Side-chain changes in a minibinder against a YkgJ family cysteine cluster protein

Target, a YkgJ family cysteine cluster protein from Spirochaetales: METEFYRNGLRFSCVRCSRCCRHEPGYVFLSMDDLKEIARFLGLDISETVDRYCRDVHINGFRRLSLKEKPNFDCIFWENGGCSIYRARPIQCRTYPFWEEYLGDEETWRSLELSCPGVNKGRLYTFEEIEELRRIRREHPPIVL

Starting binder: ELSEKEFEDIEEQAEIRLYFFKKTGDFEDFESFIAYFEEVFEKNGSVDSEEFEKLFEKYADEFYEAFEKSQ

Folding the sequences together gives this model.
């Protein structure tokens, strides 16, 4: 494809359904900058932050650092109906749903409507805004152990 | 040439691996530490820096001490 299907933008708004933070086993992979920001926000050093809130995960031959989950598979920072570190959210959470994995073709993008009611609704994210979110995620890759 | 930010990142990458090694004793974390420092060396060509060598030696010593305590 020589022209991106989202050249005229895509609509999205978070409707606060919390599906991305709850209900199923999942991973929130952290970049080094994410870990630093969470540690700063919580007033902890890196080692304490990792000890309390992170786990290593083996996937497809790679070890990555992820946030822990509660026993019910909620994100460890899901508390009282919201994210307790909202202003320090990892890049993965801040850039959803505009990930390269979902932007490869229109059919993949549309499949997100099954799990996120805000996809294809709400305000228009321009092509330029979407490209910036992709750039931010590319420039801050997850930690690989 | 490594920047101050790059040195901080290297140190923190070593700390994360050391944390898991101290917790589990899994030699994979020491191998990961070695591989990471080799990657930094290769990416930056010959990193001819006393600071880089001291950082490697510092953490190599910490891994060795942790290994001995786990025996």
């Amino acid at each position: 494809m020589e022209t991106e299907f989202y050249r005229n933008g895509l609509r999205f708004s978070c409707v606060r359904c919390s599906r991305c933070c709850r209900h199923e086993p999942g991973y929130v992979f952290l970049s080094m900058d994410d870990l630093k920001e969470i540690a700063r926000f919580l007033g902890l050093d890196i080692s304490e932050t990792v000890d309390r809130y992170c786990r290593d995960v083996h996937i497809n031959g790679f070890r990555r650092l992820s946030l822990k989950e509660k026993p019910n598979f909620d994100c460890i920072f899901w508390e009282n109906g919201g994210c307790s570190i909202y202003r320090a959210r990892p890049i993965q959470c801040r850039t959803y749903p505009f990930w390269e994995e979902y932007l490869g073709d229109e059919e993949t993008w549309r499949s997100l409507e099954l799990s996120c009611p805000g996809v294809n609704k709400g305000r228009l994210y321009t092509f330029e805004e979407i490209e910036e979110l992709r750039r931010i995620r590319r420039e801050h890759p997850p930690i690989v152990l | 040439e490594l920047s101050e930010k790059e040195f901080e990142d290297i140190e923190e990458q070593a700390e994360i691996r050391l944390y898991f090694f101290k917790k589990t004793g899994d030699f994979e974390d020491f191998e990961s530490f070695i591989a990471y420092f080799e990657e930094v060396f290769e990416k930056n060509g010959s990193v001819d820096s006393e600071e880089f060598e001291k950082l490697f030696e510092k953490y190599a010593d910490e891994f060795y001490e942790a290994f001995e305590k786990s025996q």

All structures and binding outcomes here are computational predictions, and none has been measured.

1. The first design makes the binder changes R17->L + E28->Y + E38->K. The starting binder has no reliable placement on the target, so the original residues have no assignable contacts. The combination is expected to reduce affinity, and the starting sequence remains the working design. The variant cannot be placed reliably either, leaving no structural explanation.

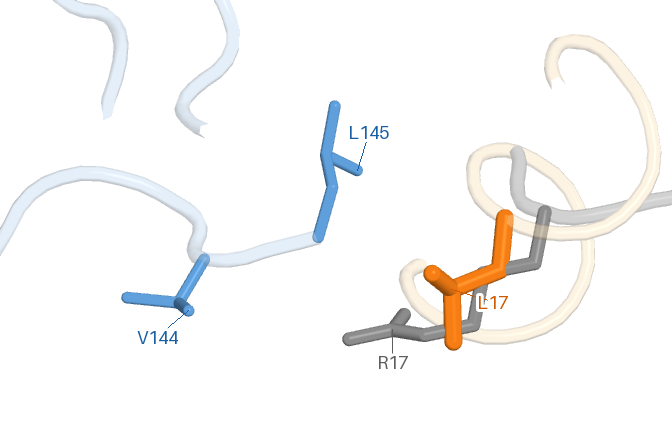
Binder change R17->L near target V144 and L145, with the old side chain gray, the new one orange and target residues blue. Here and below, any dashes link polar atoms that lie close in one sampled model; the text counts only contacts that most of the models share.

2. Q13->M + F20->Y + F52->I alters two positions in the binder's first helix and one in its second, again without known contacts. Enhanced affinity is expected, and this becomes the working design. The binder now has a defined placement: M13 packs against target M32 and I143, and Y20 against target V50, D56, L65 and L145, while I52 makes no consistent contact. Covering these largely nonpolar patches plausibly helps, although the three changes are not tested separately.

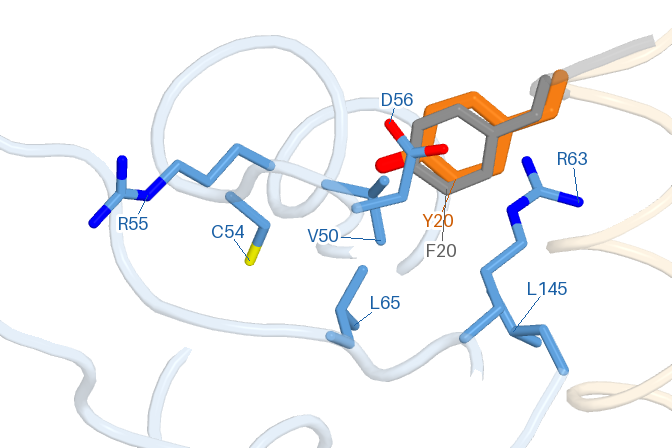
Binder change F20->Y with target V50, C54, R55, D56, R63, L65 and L145.

3. D29->Y replaces a second-helix aspartate that forms a salt bridge with target R63. The change is expected to enhance affinity and is kept. Y29 hydrogen-bonds to target D56 and R63 and packs against R63 and L145, while binder D26 and E28 take up salt bridges with R63. Tyrosine probably helps by adding buried surface while its neighbors compensate for the lost charge.

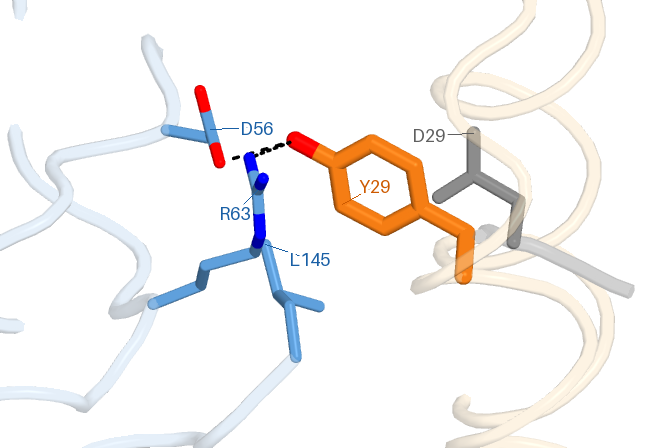
Binder change D29->Y with target D56, R63 and L145.

4. K5->S shortens a first-helix lysine that pairs with target D33 but also lies near the like charge of target K36. Expected affinity is essentially unchanged, so the working design retains K5. Serine only grazes K36, and the salt bridge from binder E8 to K36 also disappears. The lost attractions and the relieved repulsion may roughly cancel.

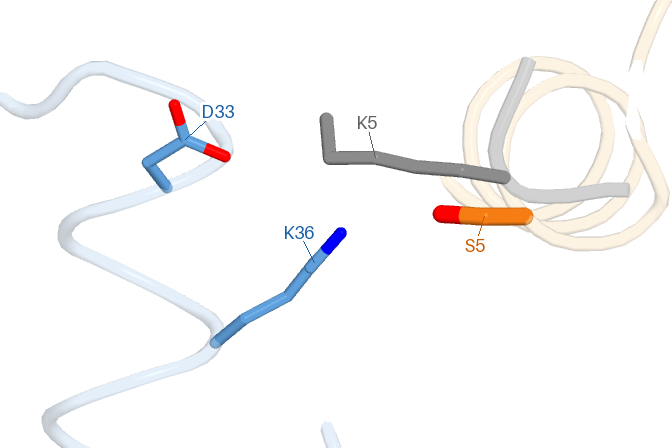
Binder change K5->S with target D33 and K36.

5. E15->I exchanges a first-helix glutamate that has no consistent target contact. This is expected to enhance affinity, and I15 joins the working design. The isoleucine itself only brushes target S47, but binder I16 now packs against target L35, and binder E28 against target R63. The benefit may come from a better-seated helix, since the direct contact explains little.

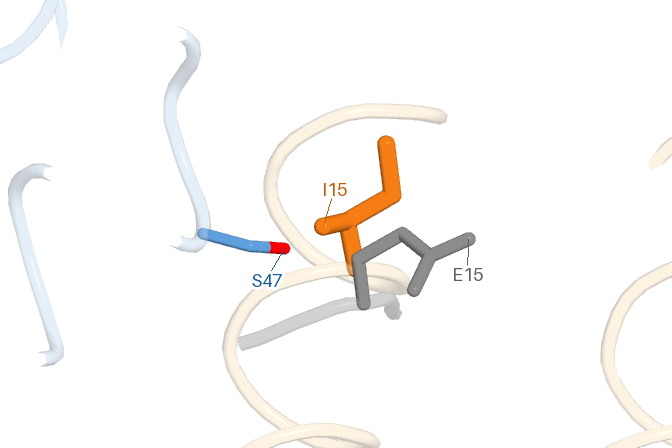
Binder change E15->I with target S47.

6. The next design is E12->S + Y20->R + Y29->Q. Binder E12 rests on target M32 and I46. Y20 covers target V50, D56, L65 and L145 and hydrogen-bonds to the D56 backbone, while Y29 engages target D56, R63 and L145. Together the changes are expected to reduce affinity sharply, and they are discarded. S12 keeps only M32, R20 keeps only D56, now with a salt bridge, and Q29 scarcely reaches D56 and R63. One new ion pair apparently cannot replace so much nonpolar packing.

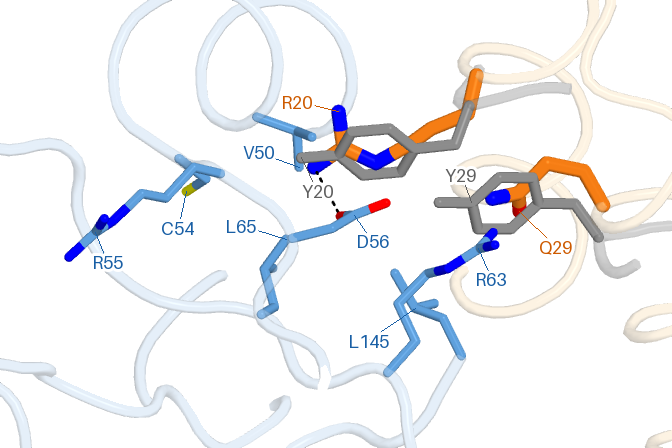
Binder changes Y20->R and Y29->Q with target V50, C54, R55, D56, R63, L65 and L145.

7. E8->L + E12->L + R17->I makes three charged first-helix positions aliphatic. Binder E8 forms a salt bridge with target K36, E12 lies on target M32 and I46, and R17 packs against target L145 and hydrogen-bonds to the V144 backbone. A reduction in affinity is expected, and the working design stands. L12 adds contact with K36, but L8 and I17 make only glancing contacts with K36 and L145, respectively. The losses at positions 8 and 17 may outweigh any gain at 12.

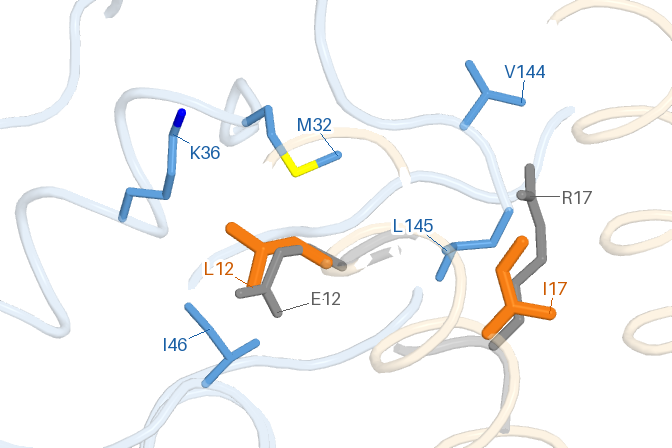
Binder changes E12->L and R17->I with target M32, K36, I46, V144 and L145.

8. In I15->V + Y29->M, the outgoing isoleucine grazes target S47, and the tyrosine hydrogen-bonds to target D56 and R63 and packs against R63 and L145. The pair is expected to leave affinity about the same and is not adopted. V15 lightly touches target I46 and S47, and M29 preserves the packing without the hydrogen bonds. This suggests that those bonds are dispensable when a bulky, uncharged side chain fills the site.

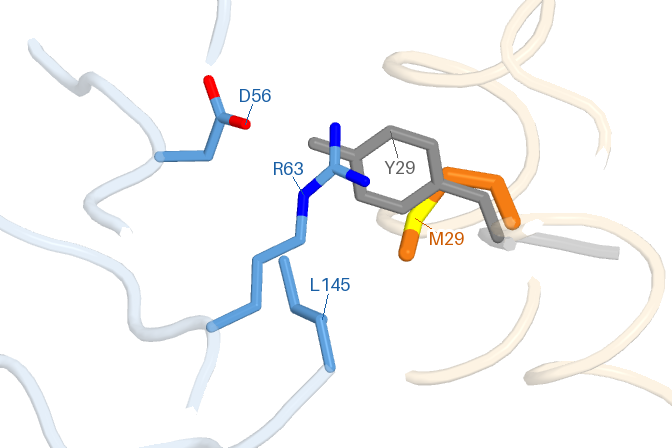
Binder change Y29->M with target D56, R63 and L145.

9. I15->M + Y19->G + Y29->R revisits both positions and also removes binder Y19, which packs against target V50 and D51 and hydrogen-bonds to D51. Affinity is expected to fall steeply, so none of the changes is kept. The binder no longer has a reliable placement. Glycine removes a contact surface and tends to destabilize helices, and arginine could be repelled by target R63, but these effects cannot be separated.

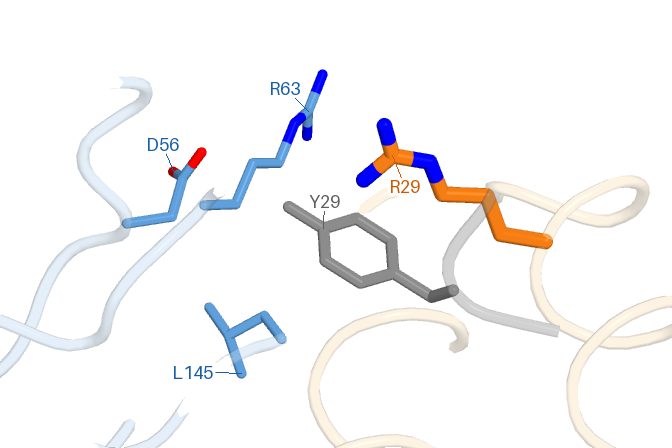
Binder change Y29->R with target D56, R63 and L145.

10. M13->F puts a ring in place of the first-helix methionine lying against target M32 and I143. The change is expected to reduce affinity, and the working design keeps M13. Phenylalanine touches the same two residues, so the contacts do not explain the difference. A flexible chain may simply fit between them better than a rigid ring.

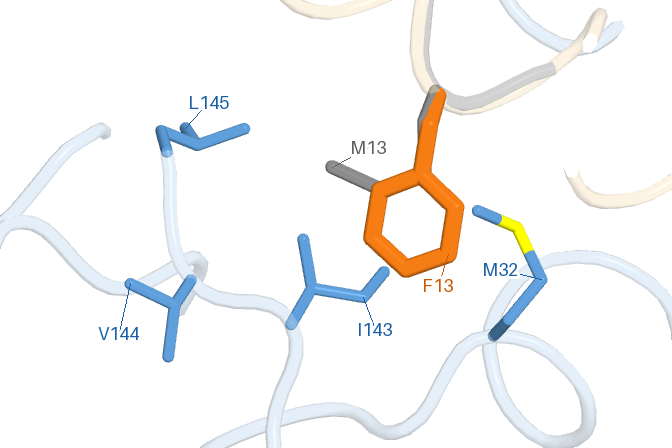
Binder change M13->F with target M32, I143, V144 and L145.

11. R17->L + E28->Y replaces the arginine that contacts target L145 and the V144 backbone, and the second-helix glutamate that packs and forms a salt bridge with target R63. Affinity is expected to rise, and both changes are carried forward. L17 stays against L145, while Y28 packs against R63 and L145 and hydrogen-bonds to the L145 backbone. Binder M13 also reaches L145, although I16 and Y29 withdraw from it and Y29 stops packing against R63. This new enclosure of the target's terminal leucine is a plausible cause. Both changes also appear in design 1, so their value seems to depend on an established interface or on the absence of E38->K.

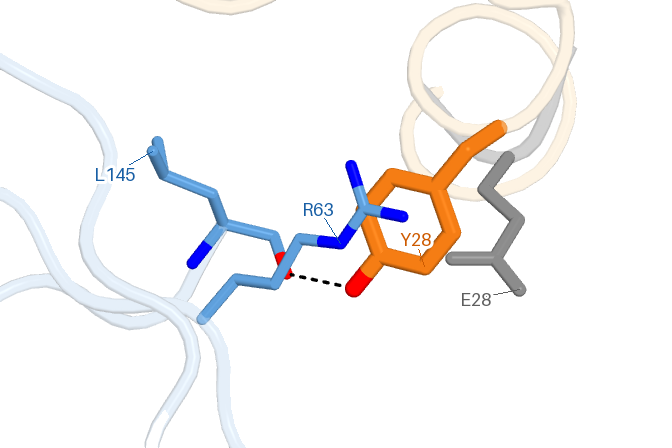
Binder change E28->Y with target R63 and L145.

12. L17->E + Y19->L + Y20->W alters the first-helix residues that meet target L145, target V50 and D51, and the target surface from V50 and D56 to L65 and L145, respectively. A large reduction in affinity is expected, and the set is dropped. E17 puts a charge against L145, and L19 keeps its packing but loses the hydrogen bond to D51. W20 reaches target C54 and R55 but leaves L145. Any of these could contribute, and a new salt bridge from binder K23 to target D51 evidently does not compensate.

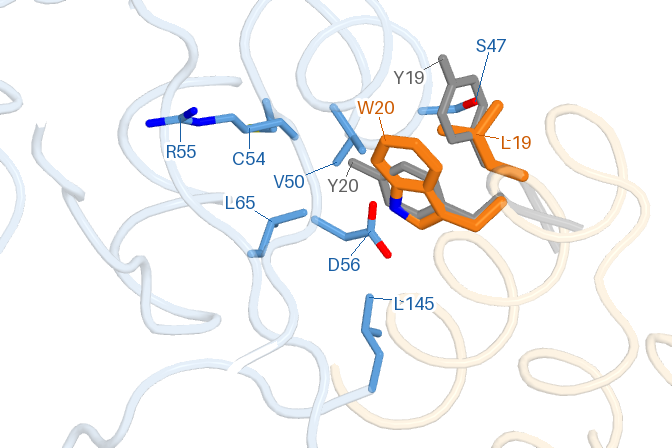
Binder changes Y20->W and Y19->L with target S47, V50, C54, R55, D56, L65 and L145.

13. Y29->R + S32->T changes two second-helix residues. Binder Y29 now hydrogen-bonds to target D56 and R63 and packs against D56, while binder S32 just reaches target L145. The pair is expected to reduce affinity greatly and is not retained. As in design 9, which shares R29, the binder cannot be placed reliably. Repulsion from target R63 would fit both results, though the arginine is never tested alone.

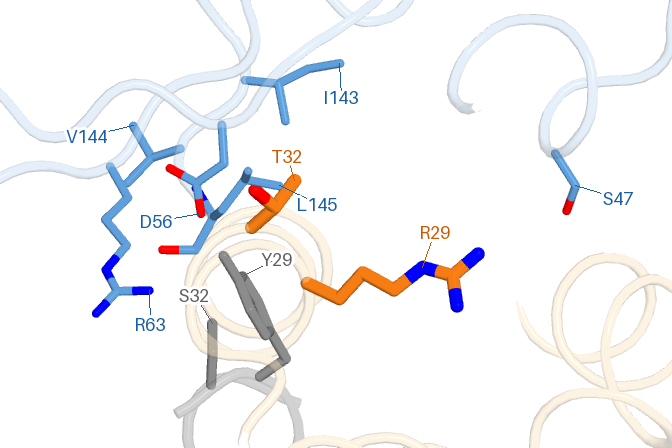
Binder changes Y29->R and S32->T, overlaid on the earlier design's pose, with target S47, D56, R63, I143, V144 and L145.

14. E62->K reverses a second-helix charge that has no consistent target contact. No appreciable change in affinity is expected, and E62 stays. The lysine also makes no lasting contact, as would fit a position outside the interface.

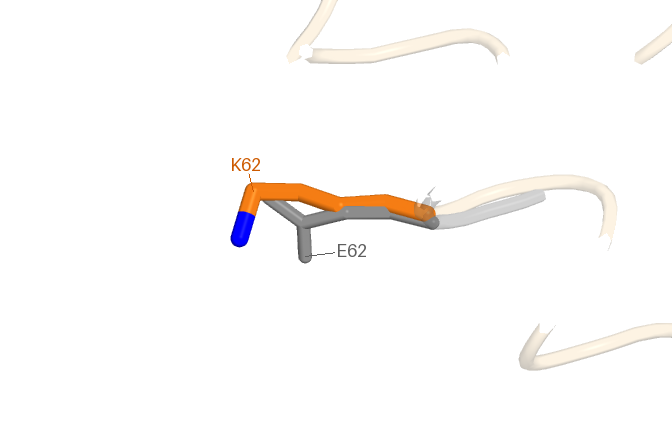
Binder change E62->K, with no target residue close enough to be drawn.

15. E12->I replaces the first-helix glutamate resting on target M32 and I46. The change is expected to enhance affinity and enters the working design. I12 keeps both contacts and adds target K36. Binder I15 now packs against target I46 and S47, while binder I16 trades target M32 and I46 for L65, and M13 leaves L145. An aliphatic side chain probably suits this largely nonpolar patch better than a carboxylate. Leucine makes the same contacts in design 7, where the accompanying changes may mask a benefit.

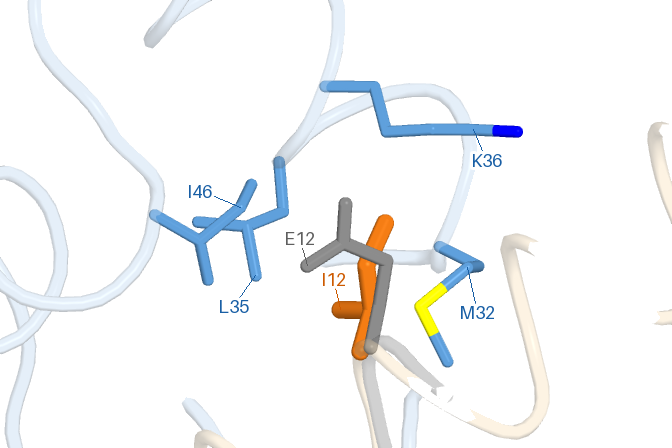
Binder change E12->I with target M32, L35, K36 and I46.

16. I16->V trims the first-helix isoleucine packed against target L35, L65 and I143. Affinity is expected to remain similar, and the working design keeps I16. Valine makes light contacts with target L35, I46, V50, L65 and L145, so this hydrophobic hollow seems to tolerate a slightly smaller occupant.

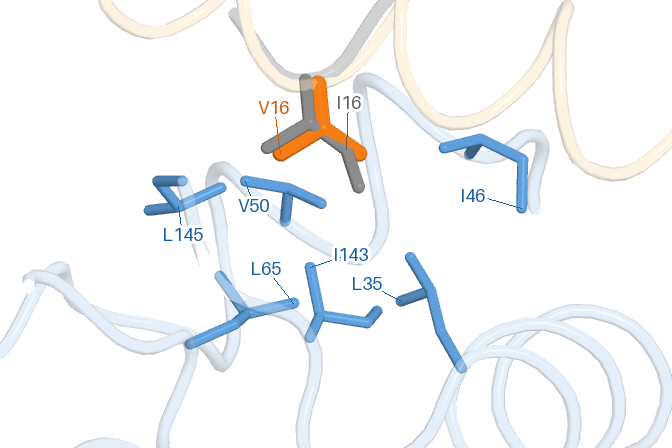
Binder change I16->V with target L35, I46, V50, L65, I143 and L145.

17. D9->S + F56->Y changes one residue in each helix. Binder D9 packs against target M32 and forms a salt bridge with K36, though it lies near the like charge of target D33. Binder F56 has no consistent target contact. The pair is expected to reduce affinity and is discarded. S9 keeps M32 but offers K36 only a hydrogen bond, and Y56 remains off the interface. The lost salt bridge is a likely cause, although an effect of Y56 on the binder's fold cannot be excluded.

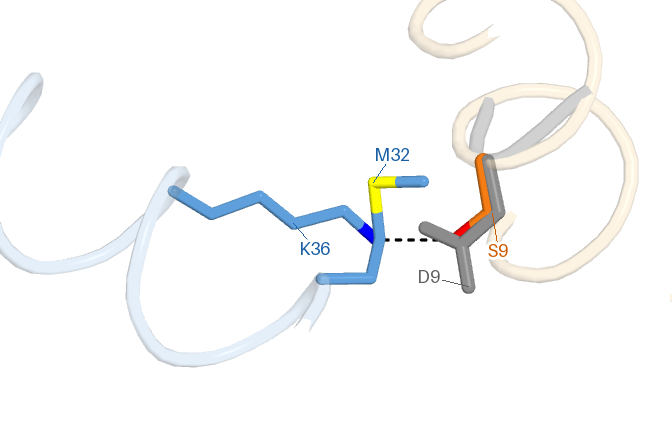
Binder change D9->S with target M32 and K36.

Design 15 is the best overall, with a confidently modelled interface and far higher expected affinity than the starting binder. It carries E12->I + Q13->M + E15->I + R17->L + F20->Y + E28->Y + D29->Y + F52->I.

Final binder: ELSEKEFEDIEIMAIILLYYFKKTGDFYYFESFIAYFEEVFEKNGSVDSEEIEKLFEKYADEFYEAFEKSQ

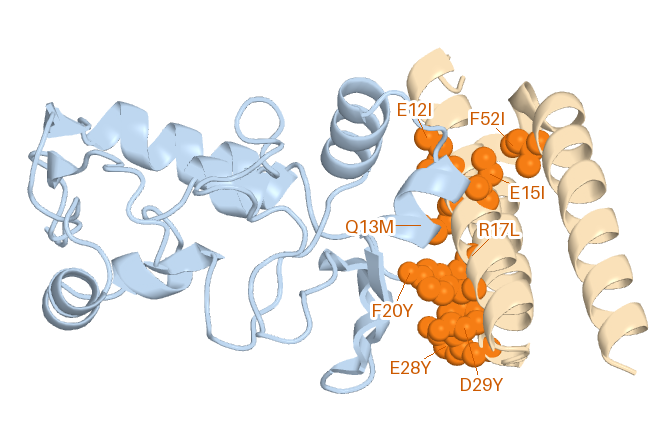
The final complex, with the target pale blue, the binder pale orange and side chains that differ from the start as orange spheres.

The predictions favor a nonpolar first-helix face, with binder I12, M13, I15 and I16 covering target M32, L35, I46, L65 and I143, and L17 meeting target L145. Valine appears tolerable at 15 and 16. Tyrosines are favored at binder positions 19 and 20, along target V50, D51 and D56, and at 28, against target R63 and L145. Position 29 suits a bulky, uncharged residue, either tyrosine or apparently methionine. At the edges, the predictions favor keeping binder E8 and D9 near target K36 and binder D26 near target R63, while positions 5 and 62 are permissive. They argue against phenylalanine at 13 and, on evidence from combined changes only, against arginine at 29, glutamate at 17 and replacing the tyrosines at 19 and 20.